# Designing a minibinder against profilin

The target is profilin from Percomorphaceae, or possibly one domain of it.

Target sequence: MSWQGYIDNLKTADQSGTCPVAEAAICGITSGQESVWASSPGIQVTVDEIKKLGASDRSSFAQNGVHIGGVRCRLIRDQMDFDGVFALDLKTSADAEGNTFSICVGKAKTAIVIAKGTKDASGGQVSSKVFKIVEYLRKAGY

Starting binder sequence: MSELERRKEEALRRAKELVESGNPVVKEAEPALELYEEMMLDVFENSGSEKAKRAAVKQFEKFLDALAEEIREAERQ

The predicted pose of the binder on its target:
């Protein structure tokens, strides 16, 4: 129940009546214990990706990009250490059909929440879902 | 009272009973339960979309059903 319940919640329709999140993962970021705790089927986050996302020094993301589930993304905004936000906003490279997708990575104390939007979802729609999950993870001590 | 309002109220009643039971399975799930509850309530208060309300109550009901099943599984052991 525990971690899968948060994935299922991310994939629930928002106030518009549609779900802006296509794929999601929750990962532990404790040094030496990085792992995927739960994931939807369409995203495969690696330990190396988790380590980079959980690191205090993310200064290379703006120049080098960041990989999420093997997909290269460019940095839109990094507020992961900003109180009341705790989020990284990304945009994927275009796929074979030319589509790009918003990704938001939220940071709790010992976990990160990754959400990849649907084709039509705005970055704000995706990040709003992530903010709520991070709030509840932090409340629960994560 | 509409069908969706009735379902919302029943789901809230189920959640309250589970929390008040003191069951250890429920205590572990309580942050997720609060999240689903808050989401459903927020949709009912702030959305004009019947589609959104129906989706929110359905998802909370599914969460509660899964939690009830987890409780039954724990009691078998």
């Amino acid at each position: 129940m525990s971690w899968q319940g948060y994935i299922d919640n991310l994939k629930t329709a928002d106030q518009s009546g549609t779900c802006p999140v296509a794929e999601a993962a929750i990962c532990g970021i404790t040094s030496g214990q990085e792992s995927v705790w739960a994931s939807s089927p369409g995203i495969q986050v690696t330990v190396d990706e988790i380590k980079k996302l959980g690191a205090s020094d993310r200064s290379s993301f703006a120049q080098n990009g960041v990989h999420i589930g093997g997909v290269r993304c460019r940095l839109i905004r990094d507020q992961m250490d900003f109180d009341g936000v705790f989020a990284l906003d990304l945009k994927t490279s275009a796929d074979a059909e030319g589509n790009t997708f918003s990704i938001c990575v939220g940071k709790a104390k010992t976990a990160i929440v990754i959400a990849k939007g649907t084709k039509d979802a705005s970055g704000g729609q995706v990040s709003s879902k992530v903010f709520k999950i991070v709030e509840y993870l932090r409340k629960a001590g994560y | 009272m509409s069908e969706l309002e009735r379902r919302k109220e029943e789901a809230l009643r189920r959640a309250k009973e589970l929390v008040e039971s003191g069951n250890p399975v429920v205590k572990e799930a309580e942050p997720a339960l609060e999240l689903y509850e808050e989401m459903m309530l927020d949709v009912f208060e702030n959305s004009g979309s019947e589609k959104a309300k129906r989706a929110a109550v359905k998802q909370f009901e599914k969460f509660l059903d899964a939690l009830a099943e987890e409780i039954r599984e724990a009691e078998r052991q």

All structures and binding effects here are computed estimates that only experiments could confirm.

## 1. Y36F

Q: Is the binder mutant Y36F predicted to bind worse than the starting design?

A: Yes, worse. Y36, on binder helix 2, rests against target N9 and hydrogen-bonds to the backbone of target G5 and N9. Phenylalanine lacks the hydroxyl, which may explain why the mutant cannot be placed reliably. The starting design remains the running best.

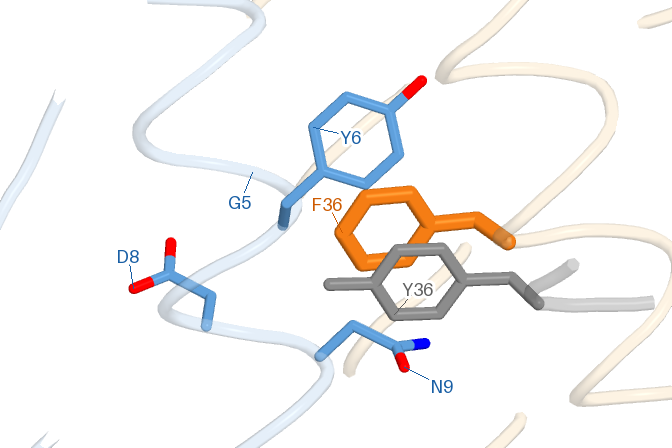
Y36F near target G5, Y6, D8 and N9, with the old side chain gray, the new one orange and target residues blue. Here and below, any dashes link polar atoms that lie close in one sampled model; some don't hold up in repeat predictions, and the text doesn't count them.

## 2. L35F

Q: Does L35F reduce predicted binding?

A: Yes, it reduces it. Binder L35 nestles among target Y6, N9, K132, I133 and Y136. With phenylalanine, the model finds no convincing binding position, perhaps because the larger, rigid ring overfills this space. L35 stays.

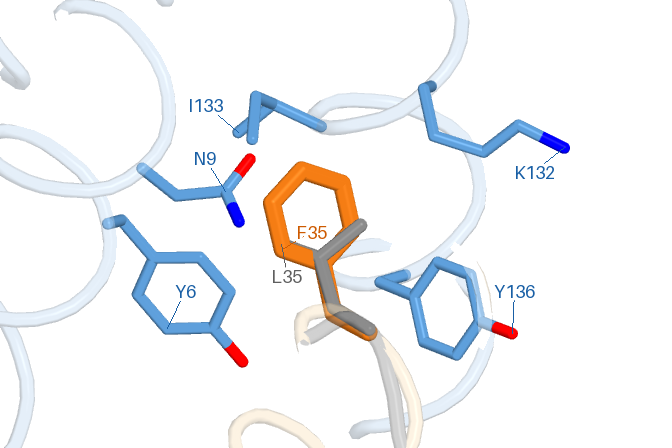
L35F, laid onto the earlier design's pose, with target Y6, N9, K132, I133 and Y136.

## 3. E38D

Q: Is E38D a good or a bad idea for binding?

A: Neither, really: predicted binding holds about steady. Binder E38 forms a salt bridge with target K132 and both touches and hydrogen-bonds to target Y136. The shorter aspartate keeps the Y136 contacts and loses the bridge, but also avoids the like charge of target E135, a possible compensation. E38 is retained.

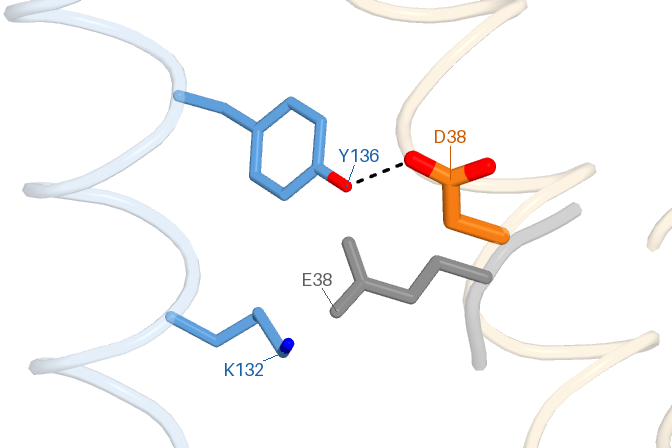
E38D beside target K132 and Y136.

## 4. V43I/A52T/I71V

Q: What is the call on V43I/A52T/I71V: keep, cut or indifferent?

A: Keep; predicted binding improves, making this the running best. On helix 2, binder V43 only grazes target Q15, while I43 also brushes A13 and D14. On helix 3, A52T shifts contact from target Q15 to G17, and position 71 makes no lasting contact either way. A closer fit to this target loop may help, despite binder S47 losing its hydrogen bond there, but no single replacement can be credited.

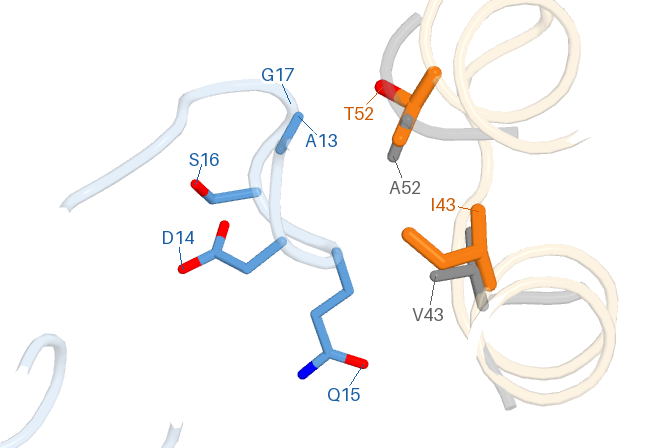
A52T and V43I along target A13, D14, Q15, S16 and G17.

## 5. S47Q/T52Y

Q: Is S47Q/T52Y predicted to gain affinity?

A: No, predicted affinity falls sharply. Binder S47, in a loop, lightly touches target Q15, and binder T52 sits against target G17. With both enlarged, the binding position becomes uncertain. Crowding is plausible, though either replacement could be responsible. Both are dropped.

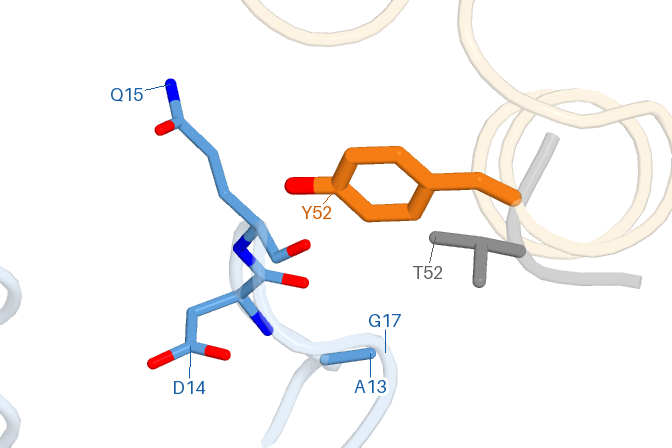
T52Y near target A13, D14, Q15 and G17.

## 6. F63M/E70D

Q: Is F63M/E70D expected to bind worse than the running best?

A: Yes, worse. Binder F63 and E70, both on helix 3, lie against target M1. M63 keeps that contact, whereas the shorter D70 loses it. Reduced cover for M1 may be the cost, but this mutant cannot separate the two effects. Neither replacement is kept.

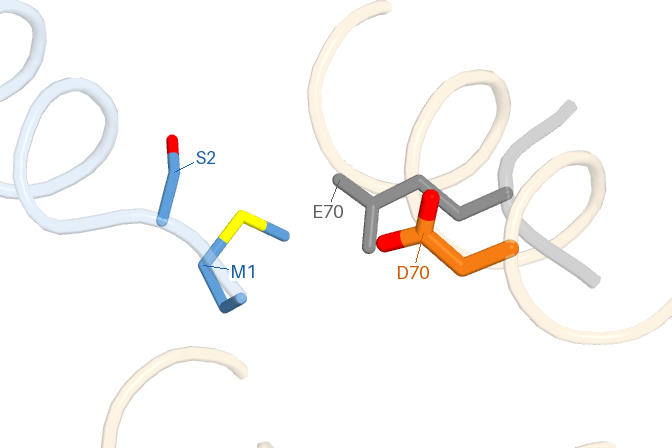
E70D beside target M1 and S2.

## 7. A55L

Q: Does A55L weaken predicted binding?

A: No, it strengthens it, and L55 joins the running best. Binder A55, on helix 3, has no lasting target contact. Leucine just reaches target A13 and G17, and binder Q59 gains a hydrogen bond to the A13 backbone. A better-seated target loop seems to outweigh the contacts that binder L35 and Y36 lose with target I133 and G5, respectively.

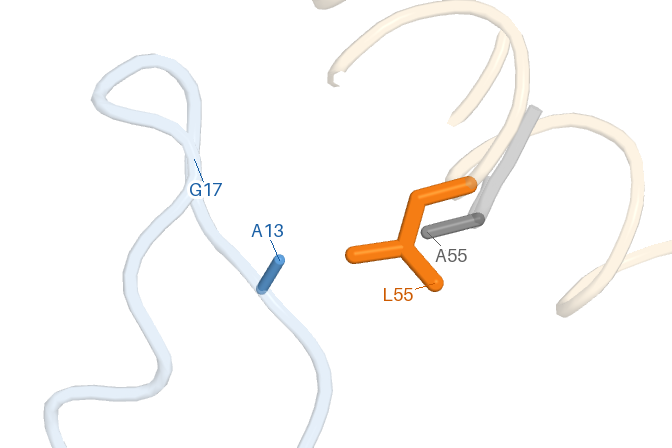
A55L with target A13 and G17.

## 8. E70D

Q: E70D on its own: good idea or bad idea?

A: Bad idea; predicted binding drops. In the running best, binder E70 leans on target M1 and hydrogen-bonds to its backbone. Aspartate has the same charge but only skims M1, so reach appears to matter. This could also account for the loss with F63M/E70D. E70 stays.

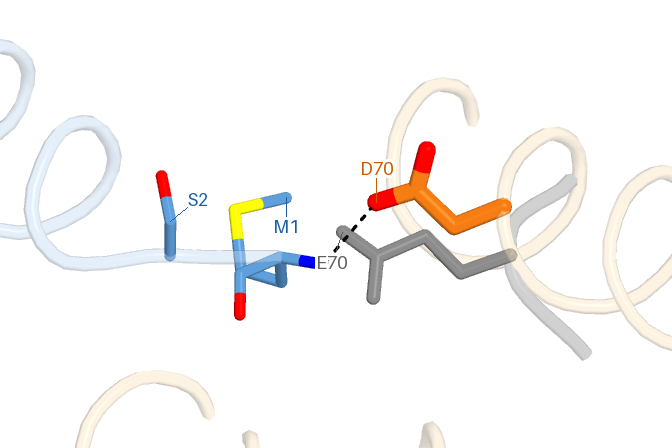
E70D next to target M1 and S2.

## 9. A32R

Q: Keep, cut or indifferent on A32R?

A: Cut; predicted binding worsens greatly. Binder A32, on helix 2, sits against target Y6. The arginine mutant has no dependable placement, suggesting that a long, charged side chain fits poorly so close to the target's first helix.

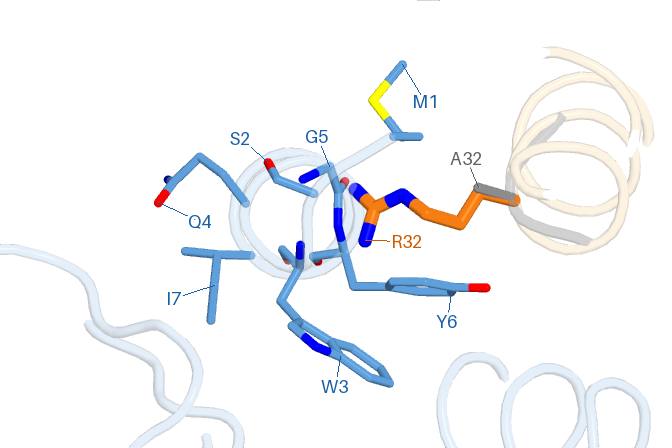
A32R, laid onto the earlier design's pose, with target M1 through I7.

## 10. Y36Q

Q: Does Y36Q bring a predicted gain in affinity?

A: No, it brings a large loss, and Y36 stays. Glutamine can form hydrogen bonds, yet the model cannot settle on a complex. Polarity alone seems insufficient: tyrosine's ring probably both covers target N9 and holds the hydroxyl within reach of the backbone at target G5 and N9.

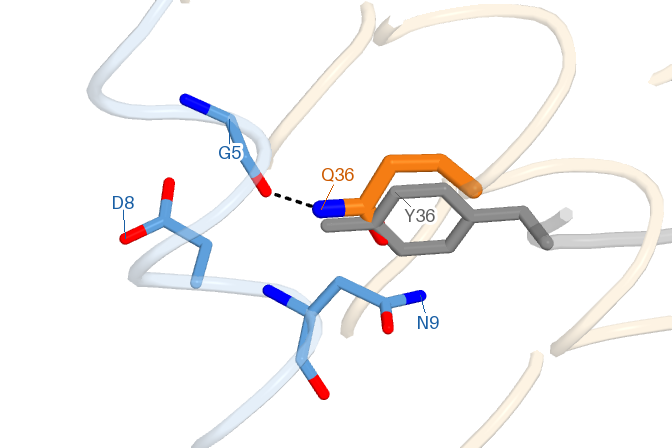
Y36Q near target G5, D8 and N9.

## 11. L35F/E70R

Q: Is L35F/E70R modelled as a worse binder than the running best?

A: Yes, far worse, and both replacements are discarded. The mutant alters the leucine lodged among target Y6, N9, K132 and Y136 and reverses the charge beside target M1. No trustworthy complex emerges. L35F was already unfavorable alone, so the share due to E70R is unknown.

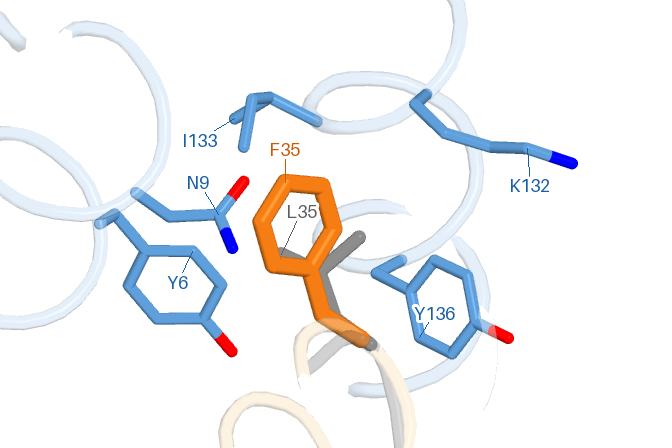
L35F, laid onto the earlier design's pose, among target Y6, N9, K132, I133 and Y136.

## 12. E34F

Q: Does E34F lower predicted binding?

A: No, it raises it, and F34 is carried forward. Binder E34, on helix 2, had a salt bridge with target K139 in the starting design, but now only brushes K139 and Y136. Phenylalanine makes just a light contact with Y136. An aromatic neighbor may suit that tyrosine, though the contacts do not clearly explain the gain.

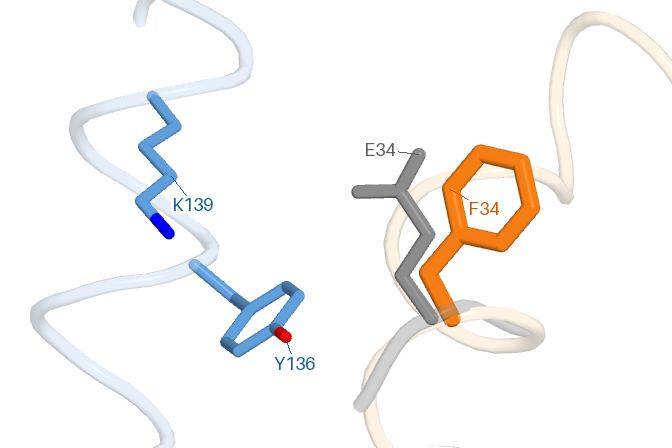
E34F beside target Y136 and K139.

## 13. Y36F

Q: Is Y36F a good or a bad idea in the current running best?

A: Bad idea; predicted binding drops steeply, so Y36 remains. This time the mutant can be placed: binder F36 rests on target D8 and N9, but the hydrogen bonds to the G5 and N9 backbone are gone. New contacts elsewhere, with target A13 and D14, do not compensate. Alongside Y36Q, this suggests that both ring and hydroxyl matter.

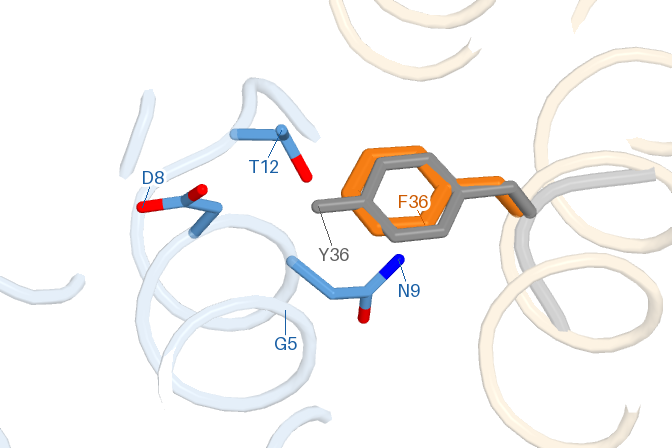
Y36F with target G5, D8, N9 and T12.

## 14. E38I

Q: What is the verdict on E38I: keep, cut or indifferent?

A: Cut; predicted binding is much weaker, and the binder's position is left unresolved. Isoleucine can form neither the salt bridge with target K132 nor the hydrogen bond to target Y136. Since E38D was tolerated without the bridge, the polar link to Y136 may be the more important one.

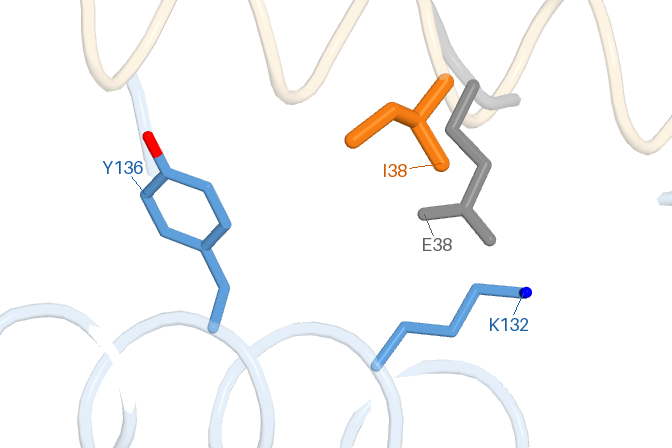
E38I near target K132 and Y136.

## 15. M39N

Q: Is M39N expected to increase affinity?

A: Yes, predicted affinity improves, and N39 enters the running best. Binder M39, on helix 2, only skims target N9, T12, A13 and K129. The shorter asparagine hydrogen-bonds to N9. Binder I43 also settles against target D14, while binder E38 loses some contact with target Y136. A defined polar interaction seems to suit this spot better than a loose, greasy one.

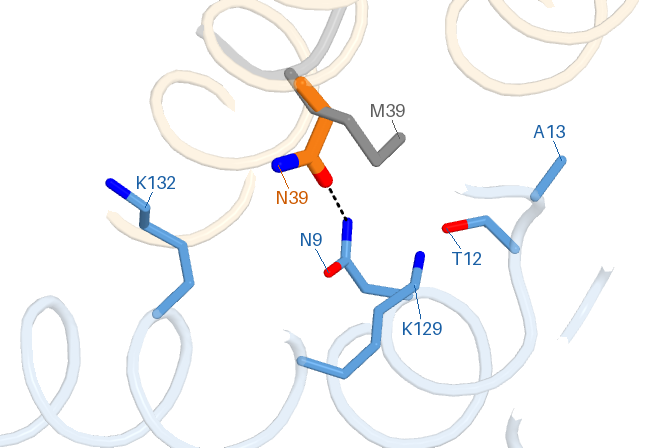
M39N among target N9, T12, A13, K129 and K132.

## 16. P31I/A32V

Q: Is P31I/A32V predicted to bind worse than the running best?

A: No, better, and both replacements are kept. Binder P31 touches target A140, whereas I31 also reaches Y6 and Y136. V32 retains alanine's side-chain contact with target Y6 and adds G5. Nearby, binder F34 closes onto target Y136, N39 switches its hydrogen bond to the target A13 backbone, and Y36 loses its bond to target G5. Fuller hydrophobic contact probably helps, but neither replacement is tested alone.

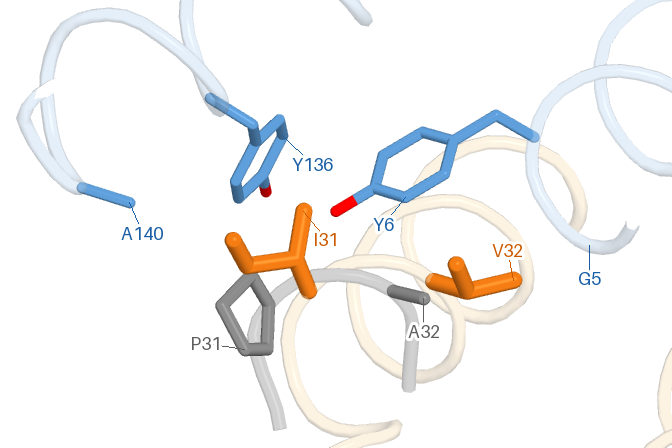
P31I and A32V with target G5, Y6, Y136 and A140.

## The final design

The best design overall carries P31I/A32V/E34F/M39N/V43I/A52T/A55L/I71V. It is predicted to bind far better than the starting design, with a confidently modelled interface.

Final sequence: MSELERRKEEALRRAKELVESGNPVVKEAEIVLFLYEENMLDIFENSGSEKTKRLAVKQFEKFLDALAEEVREAERQ

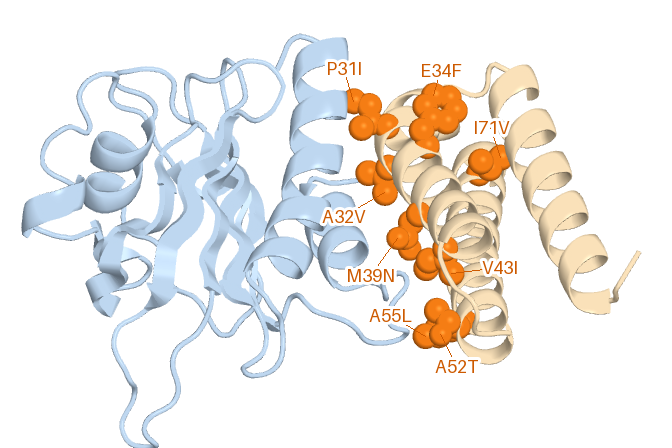
The final complex, with the target pale blue, the binder pale orange and side chains that differ from the start as orange spheres.

## What this target wants from a binder

Binder helix 2 carries the core of the interface. Around target Y6 and Y136, the predictions favor hydrophobic side chains: I31 and V32 together, F34 and L35. They disfavor arginine at 32 and phenylalanine at 35.

They also favor particular polar groups. Tyrosine at 36, against target N9, outperforms phenylalanine and glutamine, although its early hydrogen bonds are not evident in the final model. Position 38 does best with an acid that can hydrogen-bond to target Y136, and poorly with isoleucine. At 39, asparagine is preferred to methionine.

Along the target loop from T12 to G17, the predictions favor L55 and, as part of a combined change, I43 and T52, with binder Q59 bonding to the backbone. The bulkier pairing of Q47 and Y52 is one to avoid. Beside target M1, which binder F63 also touches, they favor the full reach of glutamate at 70 over aspartate.